Supplementary Note: Sequential Mutation of an 81-Residue Minibinder Against an Spx/MgsR Family Protein

The target was the Spx/MgsR family RNA polymerase-binding regulatory protein from Enterococcus faecium; the sequence used may be one domain of it.

Target sequence: MMIKLYTGSGCSSSRRAKRWLIVHDIPFIEQNLIRQPLTKNEFIHLLKLTNNGVTEMLSTHSISYKNLVHRIDELSLSELYIEIRTSPSLLKKPIIYDQSAKQSSP

Starting binder sequence: SKAEEELEKELERLFLLAFGKFASDFDGIDSDEALEKMFKIVQDKVREKFEASGRLSEESEKILESLFKEMLEEEKKERNQ

The predicted pose of the binder on its target:
């Protein structure tokens, strides 16, 4: 029953998600990615929840992504995590994670 | 009742999760038409999930419509009034 909301600064979609949680009295924990970036373990955990891999997590229209796309297939997960830490604009925001459903569902 | 409250809470959470998957495509867009399309996409995704699991009902449809209308009214209120 716990929502984790990962937010970005100046992001209208992050504001809308937060408003939804507040208006509906849904308990959540907010993590502003500028103040508290994803840990590597958090990144790997969220990646496992994707259906089509890390590209689902990336802002493919961002300049940071366009600068990375030519070599993204050559990067290990650790290297990709470092790129995300270096250029936080690579991540889509918000990231909304339901911790109560994090157990494997088929 | 309690069962209805649990269903509503579940649909509210699913609405949010679906919103998270699509909202970044609409970041910075404030037109009423674009926001309505976004919330309709979110609603349709939640409906698909309930339908696939055999849980779609008249009750769940009423809640889905209520959530869509509520979100749209909140956006209109914030922008115009």
């Amino acid at each position: 029953m716990m929502i984790k909301l990962y937010t970005g600064s100046g992001c209208s979609s992050s504001r809308r998600a937060k408003r939804w949680l507040i208006v509906h009295d849904i308990p959540f924990i907010e993590q502003n990615l500028i103040r508290q970036p994803l840990t590597k373990n958090e990144f790997i955990h969220l990646l496992k929840l994707t259906n089509n891999g890390v590209t689902e997590m990336l802002s493919t229209h961002s300049i940071s992504y366009k600068n990375l796309v030519h070599r993204i297939d050559e990067l290990s997960l650790s290297e990709l995590y470092i790129e995300i830490r270096t250029s936080p604009s690579l991540l889509k925001k918000p990231i909304i994670y339901d911790q109560s459903a994090k157990q494997s569902s088929p | 009742s309690k069962a209805e409250e649990e269903l509503e809470k579940e649909l509210e959470r699913l609405f949010l999760l679906a919103f998270g998957k699509f909202a970044s495509d609409f970041d910075g867009i404030d037109s009423d038409e674009a926001l309505e399309k976004m919330f309709k996409i979110v609603q349709d995704k939640v409906r698909e999930k309930f339908e696939a699991s055999g849980r779609l009902s008249e009750e769940s449809e009423k809640i889905l419509e209520s959530l869509f209308k509520e979100m749209l009214e909140e956006e209109k209120k914030e922008r115009n009034q």

All structures and binding outcomes described here were computed, not measured.

Following R13N, the target was predicted to be bound worse than by the reference, meaning the best design so far, here the starting design. The reference was therefore kept. In it, the binder's R13, on helix 1, packed against the target's M1 and I3, formed a salt bridge with D98 and hydrogen-bonded to S100. The mutant gave no reliable model of its own contacts. Asparagine is shorter and uncharged, so loss of the ionic contact with D98 may have contributed.

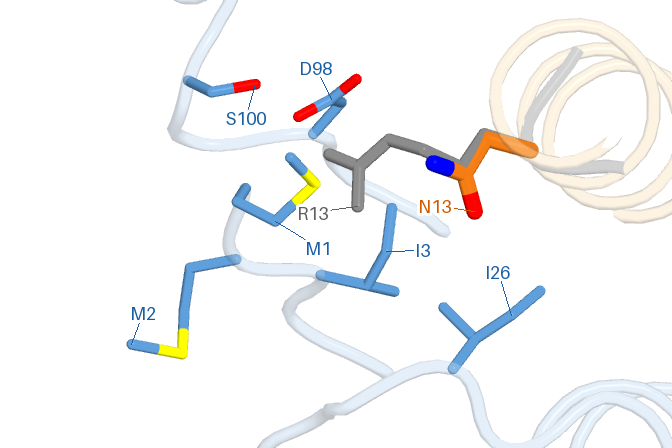
Close-up of R13N laid onto the earlier design's pose, with the target's M1, I3, D98 and S100 among the residues drawn; the old side chain is gray, the new one orange and the target's residues blue. These views use one predicted model apiece and draw its polar contacts as dashes; a bond that most other predictions lack is treated as absent in the text.

With E12Y, binding was predicted to weaken, and the mutation was not kept. The binder's E12, on helix 1, hydrogen-bonded to the target's W20 through its backbone, and it both hydrogen-bonded to and packed against H24. The tyrosine's contacts could not be modelled with confidence. Tyrosine is bulkier than glutamate and lacks its negative charge, either of which might have disturbed the pairing with H24.

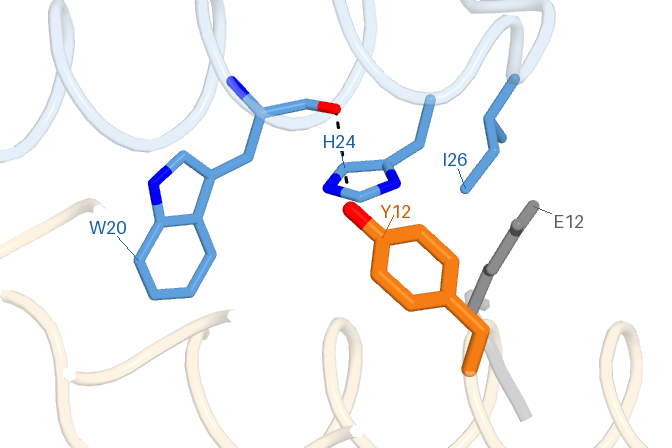
Close-up of E12Y, with the target's W20, H24 and I26 drawn.

The L17I mutant, modelled in complex with the target, was seemingly a weaker binder, so the reference stood. The binder's L17, on helix 1, packed against the target's I96 and D98. Both side chains are nonpolar and equal in size, differing only in where they branch. With no dependable pose for the mutant, the cause of the predicted loss remained open.

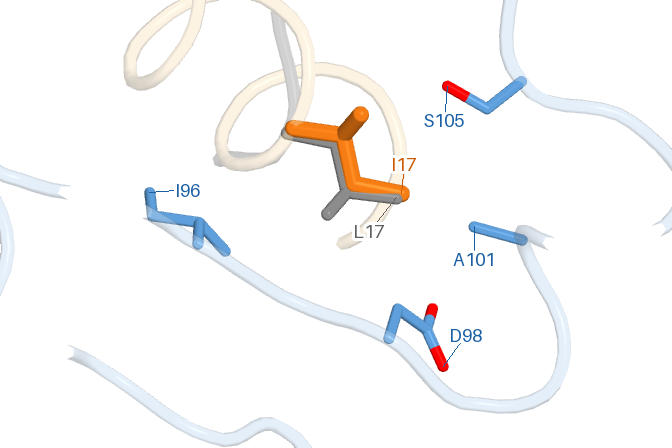
Close-up of L17I, with the target's I96, D98, A101 and S105 drawn.

The next mutant combined R13K, L16E, L17E and E70V; the predicted call was reduced binding, and none of the four was carried forward. In the reference, the binder's L16 packed against the target's I3, A17, W20, L21 and I96, while L17 covered I96 and D98. R13 made the contacts described above, and E70, on helix 3, only grazed V23 and H24. The mutant's own contacts were not resolved. Placing acidic side chains where leucines had met a largely nonpolar surface was plausibly costly, but the four effects cannot be separated.

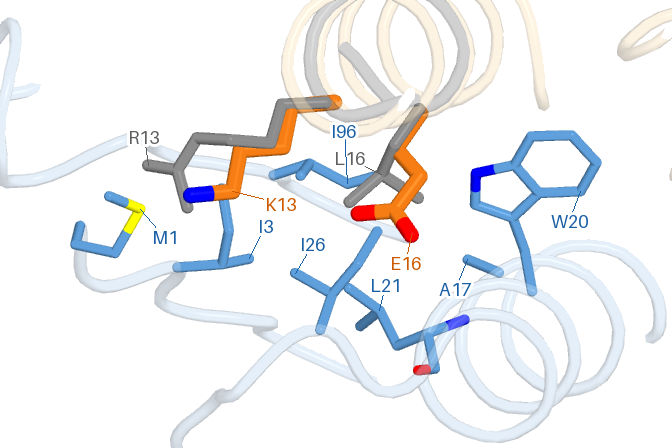
Close-up of L16E and R13K laid onto the earlier design's pose, with the target's M1, I3, A17, W20, L21, I26 and I96 drawn.

For the R13V mutant, affinity for the target was predicted to rise far above that of the reference, and V13 was carried forward. The arginine's salt bridge with the target's D98, its hydrogen bond to S100 and its packing on I3 all disappeared. V13 instead packed against M1 and I26, and the binder's L17 lost its contact with D98. A compact nonpolar side chain may suit M1 and I26, although the contacts, fewer than before, do not account for so large a predicted gain.

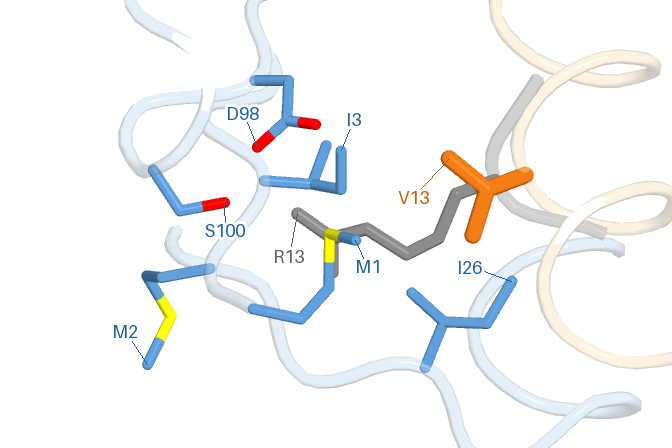
Close-up of R13V, with the target's M1, M2, I3, I26, D98 and S100 drawn.

Following S24D, the target was predicted to be bound better than by the reference, and D24 joined the reference. S24 lies near the end of the binder's helix 1, where it had packed against the target's K92. D24 kept that contact, and added packing and a hydrogen bond to S59. The new negative charge probably suited the positively charged K92.

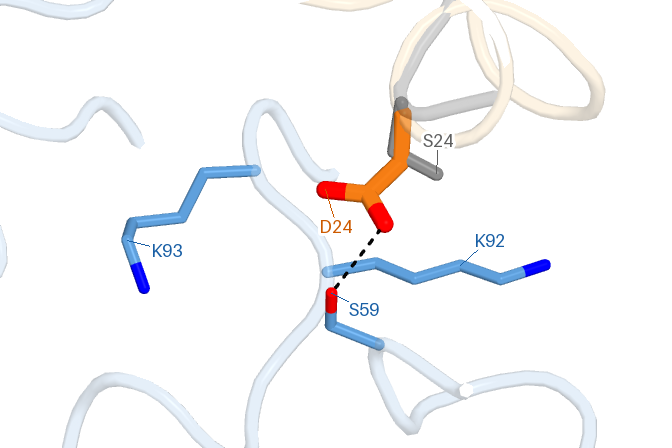
Close-up of S24D, with the target's S59, K92 and K93 drawn.

With E78D, binding was predicted to hold steady, and the reference was left as it was. The binder's E78, on helix 3, formed salt bridges with the target's R15 and R19. The shorter D78 retained only the one with R19. Keeping an acidic group beside these arginines was probably enough to preserve the predicted affinity.

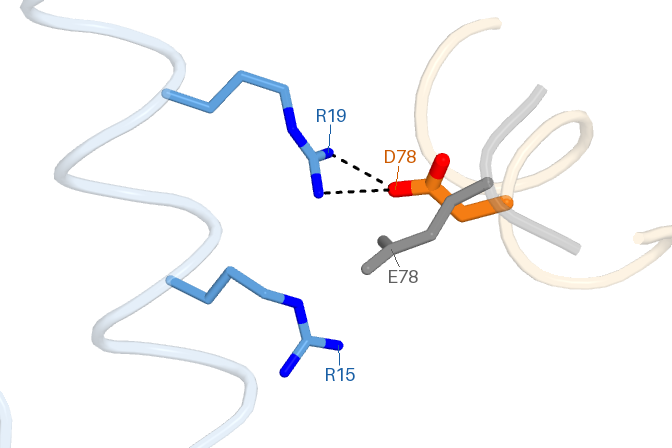
Close-up of E78D, with the target's R15 and R19 drawn.

The E12A mutant, modelled in complex with the target, was seemingly a weaker binder and was set aside. A12 kept the backbone hydrogen bond to the target's W20 and packed against W20 and H24, but the side-chain hydrogen bond to H24 was gone. Nearby, the binder's K9 exchanged a hydrogen bond to the backbone of H24 for a salt bridge with D25, and F19 lost its packing on S13 and R16. The missing polar contact with H24 may have been part of the cost.

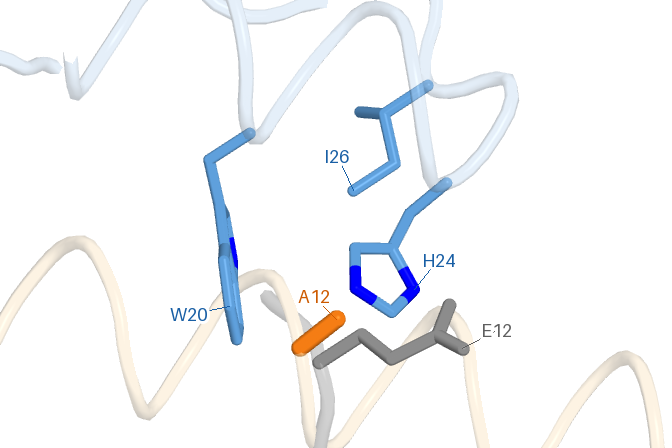
Close-up of E12A, with the target's W20, H24 and I26 drawn.

E12A was then combined with V13R, L16A and D27E; the predicted call was enhanced binding, and all four mutations entered the reference. A12 again kept its backbone hydrogen bond to the target's W20 and its packing on W20 and H24. The restored R13 regained its salt bridge with D98 and packed against M1, I3 and I26. A16 touched only L21, where L16 had also covered A17, W20 and I96. In the loop after helix 1, E27 hydrogen-bonded to S13 alone, where D27 had reached both S12 and S13, and K9 lost its hydrogen bond to the backbone of H24. Because E12A alone had been predicted to weaken binding, the gain presumably depended on its companions, but which ones is unknown.

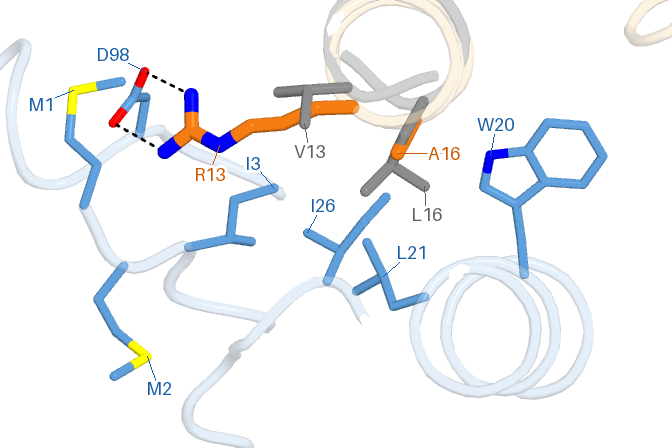
Close-up of V13R and L16A, with the target's M1, M2, I3, W20, L21, I26 and D98 drawn.

For the mutant carrying E8H, F39I, M71G and E78S, affinity was predicted to fall far below that of the reference, which was retained. On helix 3, M71 had packed against the target's W20, which G71 hardly reached, and S78 lost the salt bridges with R15 and R19. Position 8 made only slight contact with H24 before and after, and position 39, on helix 2, had no lasting contact either way. A12 lost W20, while F19 gained W20 but lost S13 and R16; D24 gained a hydrogen bond to T60. Glycine has no side chain to cover W20, a likely contributor, though the four effects remain entangled.

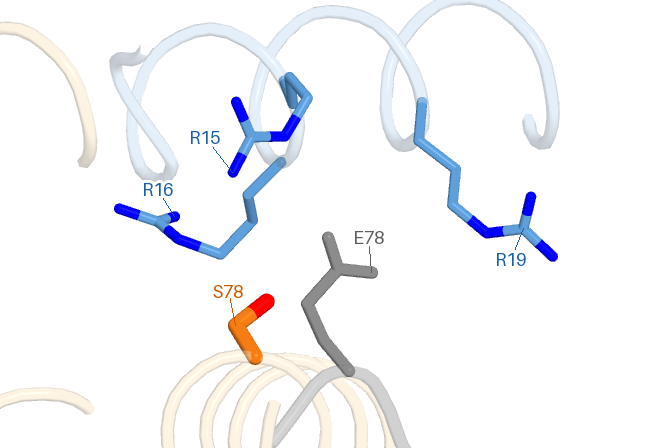
Close-up of E78S, with the target's R15, R16 and R19 drawn.

Following L17I, now made in the updated reference, the target was predicted to be bound about as well as by that reference, which stayed in place. L17 had packed against the target's I96, Y97 and D98, whereas I17 packed against I3. Exchanging one nonpolar side chain for another of equal size was apparently tolerated in this background, unlike in the starting design.

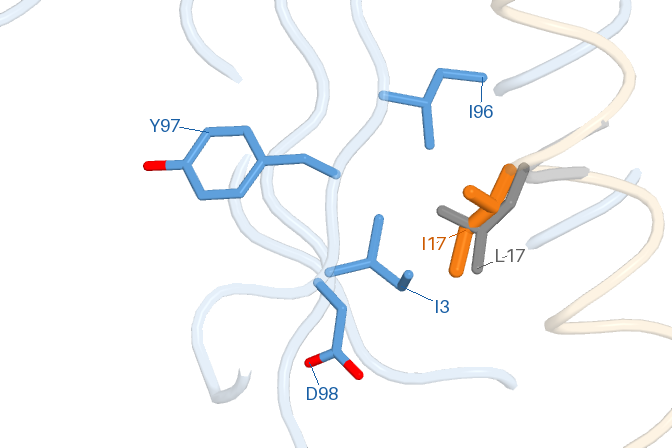
Close-up of L17I, with the target's I3, I96, Y97 and D98 drawn.

With L67M, binding was predicted to hold steady, and L67 was retained. This residue, on the binder's helix 3, packed against the target's W20, and M67 did the same. Both side chains are nonpolar and similar in size, which probably explains the unchanged prediction.

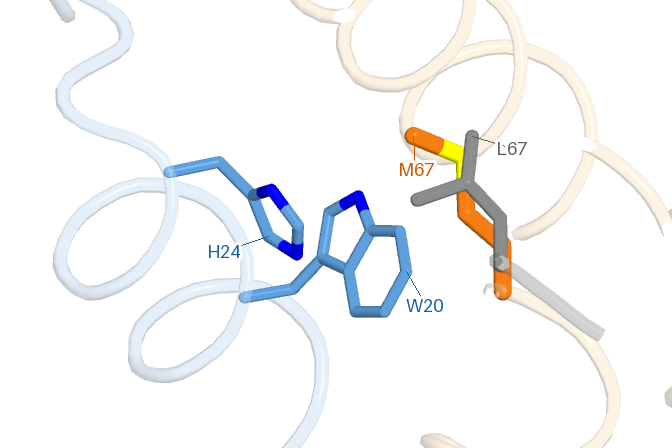
Close-up of L67M, with the target's W20 and H24 drawn.

The A16T mutant, modelled in complex with the target, was seemingly a weaker binder, so A16 remained in the reference. T16 kept the packing on the target's L21, added packing on I96 and hydrogen-bonded to W20. Elsewhere, the binder's E75 gained a salt bridge with R19. These contacts, more numerous than before, do not explain the predicted loss.

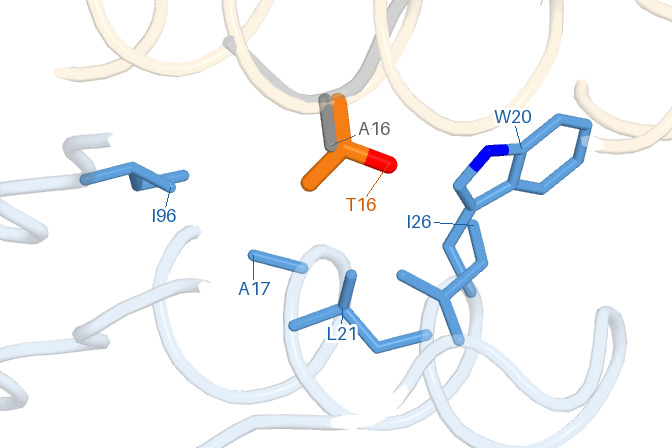
Close-up of A16T, with the target's A17, W20, L21, I26 and I96 drawn.

A16F was then paired with F19Y; the predicted call was strongly reduced binding, and neither mutation was kept. F16 packed against the target's I3, A17, W20, L21 and I96. Y19, however, made no lasting contact, whereas F19 had packed against S13, R16 and A17. A12 also lost W20, and L17 lost I96 and Y97. The bulk of F16 may have displaced its neighbors, though the pair does not show which mutation was responsible.

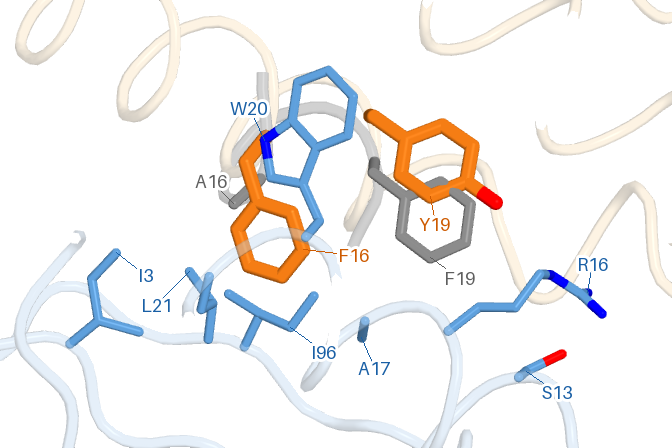
Close-up of A16F and F19Y, with the target's I3, S13, R16, A17, W20, L21 and I96 drawn.

For the mutant with K9Y and A23L, affinity was predicted to fall far below that of the reference, which was kept. The side chain of K9, on helix 1, had hydrogen-bonded to the backbone of the target's D25 and packed against I26. Y9 packed against I26 and P27 without that hydrogen bond. L23 packed against S13 and P94, where A23 had made only slight contact with S13, and F19 lost S13. Loss of the lysine's polar contact may have mattered, but the two mutations were not tested apart.

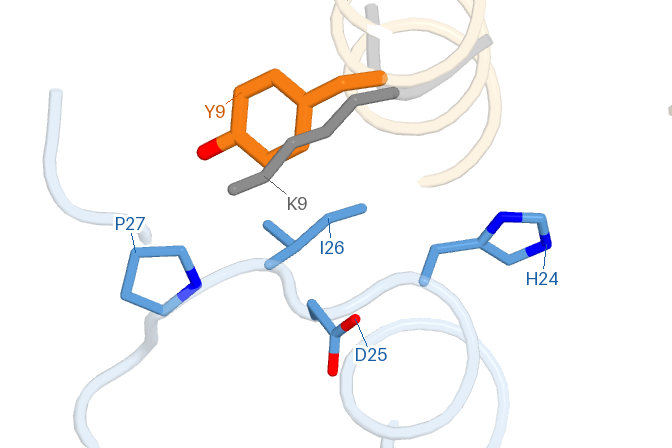
Close-up of K9Y, with the target's H24, D25, I26 and P27 drawn.

Following F19Y together with E75L, the target was predicted to be bound better than by the reference, and both mutations were carried forward. Y19 kept the packing of F19 on the target's S13, R16 and A17, and its side chain added hydrogen bonds to R16 and the backbone of S13. On helix 3, L75 gave up the salt bridge and most of the contact E75 had made with R16. The binder's E78 gained a salt bridge with R16, and F39 packed against it. The tyrosine's added polar group is a plausible source of the gain, but the share owed to E75L is unknown.

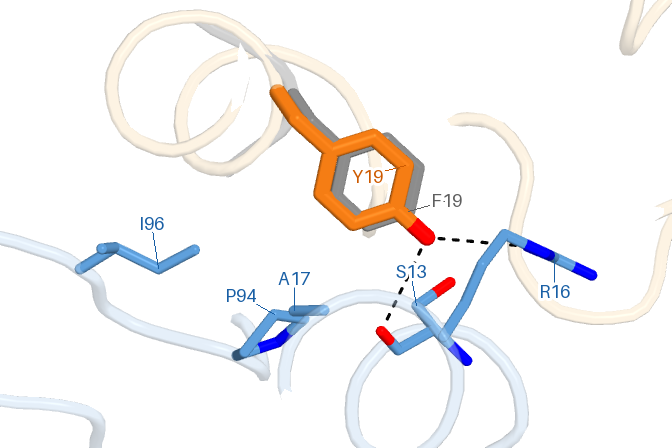
Close-up of F19Y, with the target's S13, R16, A17, P94 and I96 drawn.

With A16G, binding was predicted to weaken, and A16 stayed in the reference. Alanine had made only light contact with the target's W20, L21 and I96, and glycine lightly touched W20 and I96. Larger changes lay elsewhere: K9 lost I26, A12 lost W20, and Y19 lost its hydrogen bond to the backbone of S13, while K21 gained P106 and E78 packed against R16. Glycine generally makes a helix less stable, which may have loosened these neighboring contacts.

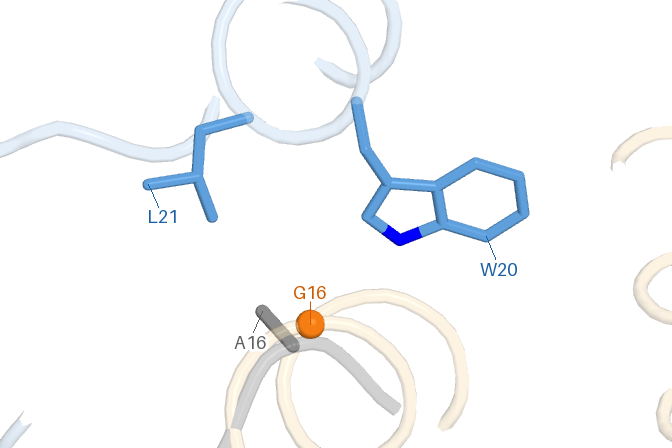
Close-up of A16G, with the target's W20 and L21 drawn.

The mutant combining L17Y, Y19R, E70S and E74D, modelled in complex with the target, was seemingly a much weaker binder, and the reference was unchanged. There, L17 packed against the target's I96 and Y97, and Y19 made the contacts described above. On helix 3, E70 packed against W20 and H24 and hydrogen-bonded to H24, while E74 formed a salt bridge with R19. The mutant's contacts could not be modelled reliably. R19 on the binder would bring positive charge toward the target's R16, a possible penalty, but no single mutation can be blamed.

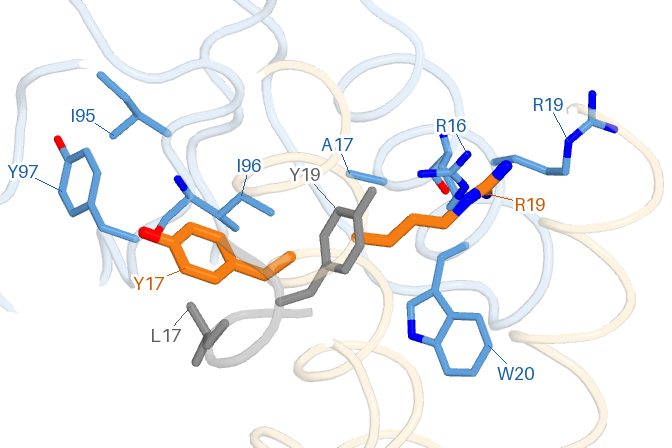
Close-up of Y19R and L17Y laid onto the earlier design's pose, with the target's R16, A17, R19, W20, I95, I96 and Y97 drawn.

The overall best design was the reference that had gained F19Y and E75L. It was predicted to bind far better than the starting design, from which it differed by E12A, L16A, F19Y, S24D, D27E and E75L; position 13 had returned to arginine.

Final binder sequence: SKAEEELEKELARLFALAYGKFADDFEGIDSDEALEKMFKIVQDKVREKFEASGRLSEESEKILESLFKEMLEELKKERNQ

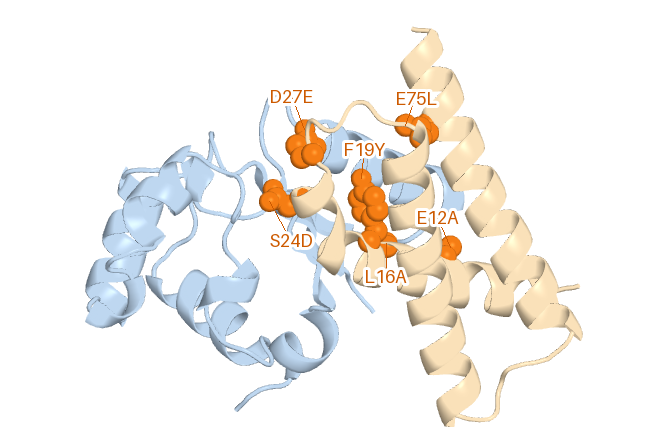
The whole final complex, with the target pale blue, the binder pale orange and the side chains that differ from the start shown as orange spheres.

Taken together, the predictions favored a binder whose helix 1 lay along the target's M1, I3, W20, I26 and I96, with helix 3 covering W20 and facing the arginines R16 and R19. Nonpolar side chains were favored at binder positions 17 and 67: methionine matched leucine at 67, and isoleucine matched it at 17 only in the later background. Position 16 favored small alanine once it was in place; threonine and glycine were each predicted to be worse, and phenylalanine failed alongside F19Y. At position 19, tyrosine was favored in the pairing with E75L, but not with A16F. Position 13 depended on its surroundings: valine was far better than arginine in the starting design, yet arginine returned within a favorable combination.

Charge also mattered. Aspartate at position 24 suited K92, and an acidic residue at 78 suited the arginines, with aspartate and glutamate about equal. K9, facing D25, and E70 and E74, facing H24 and R19, appear worth keeping, although they were replaced only in combinations. The predictions advise against asparagine at 13, and they caution, less firmly, against acidic side chains at 16 and 17, positive charge at 19 and glycine at 71, all of which appeared only alongside other mutations.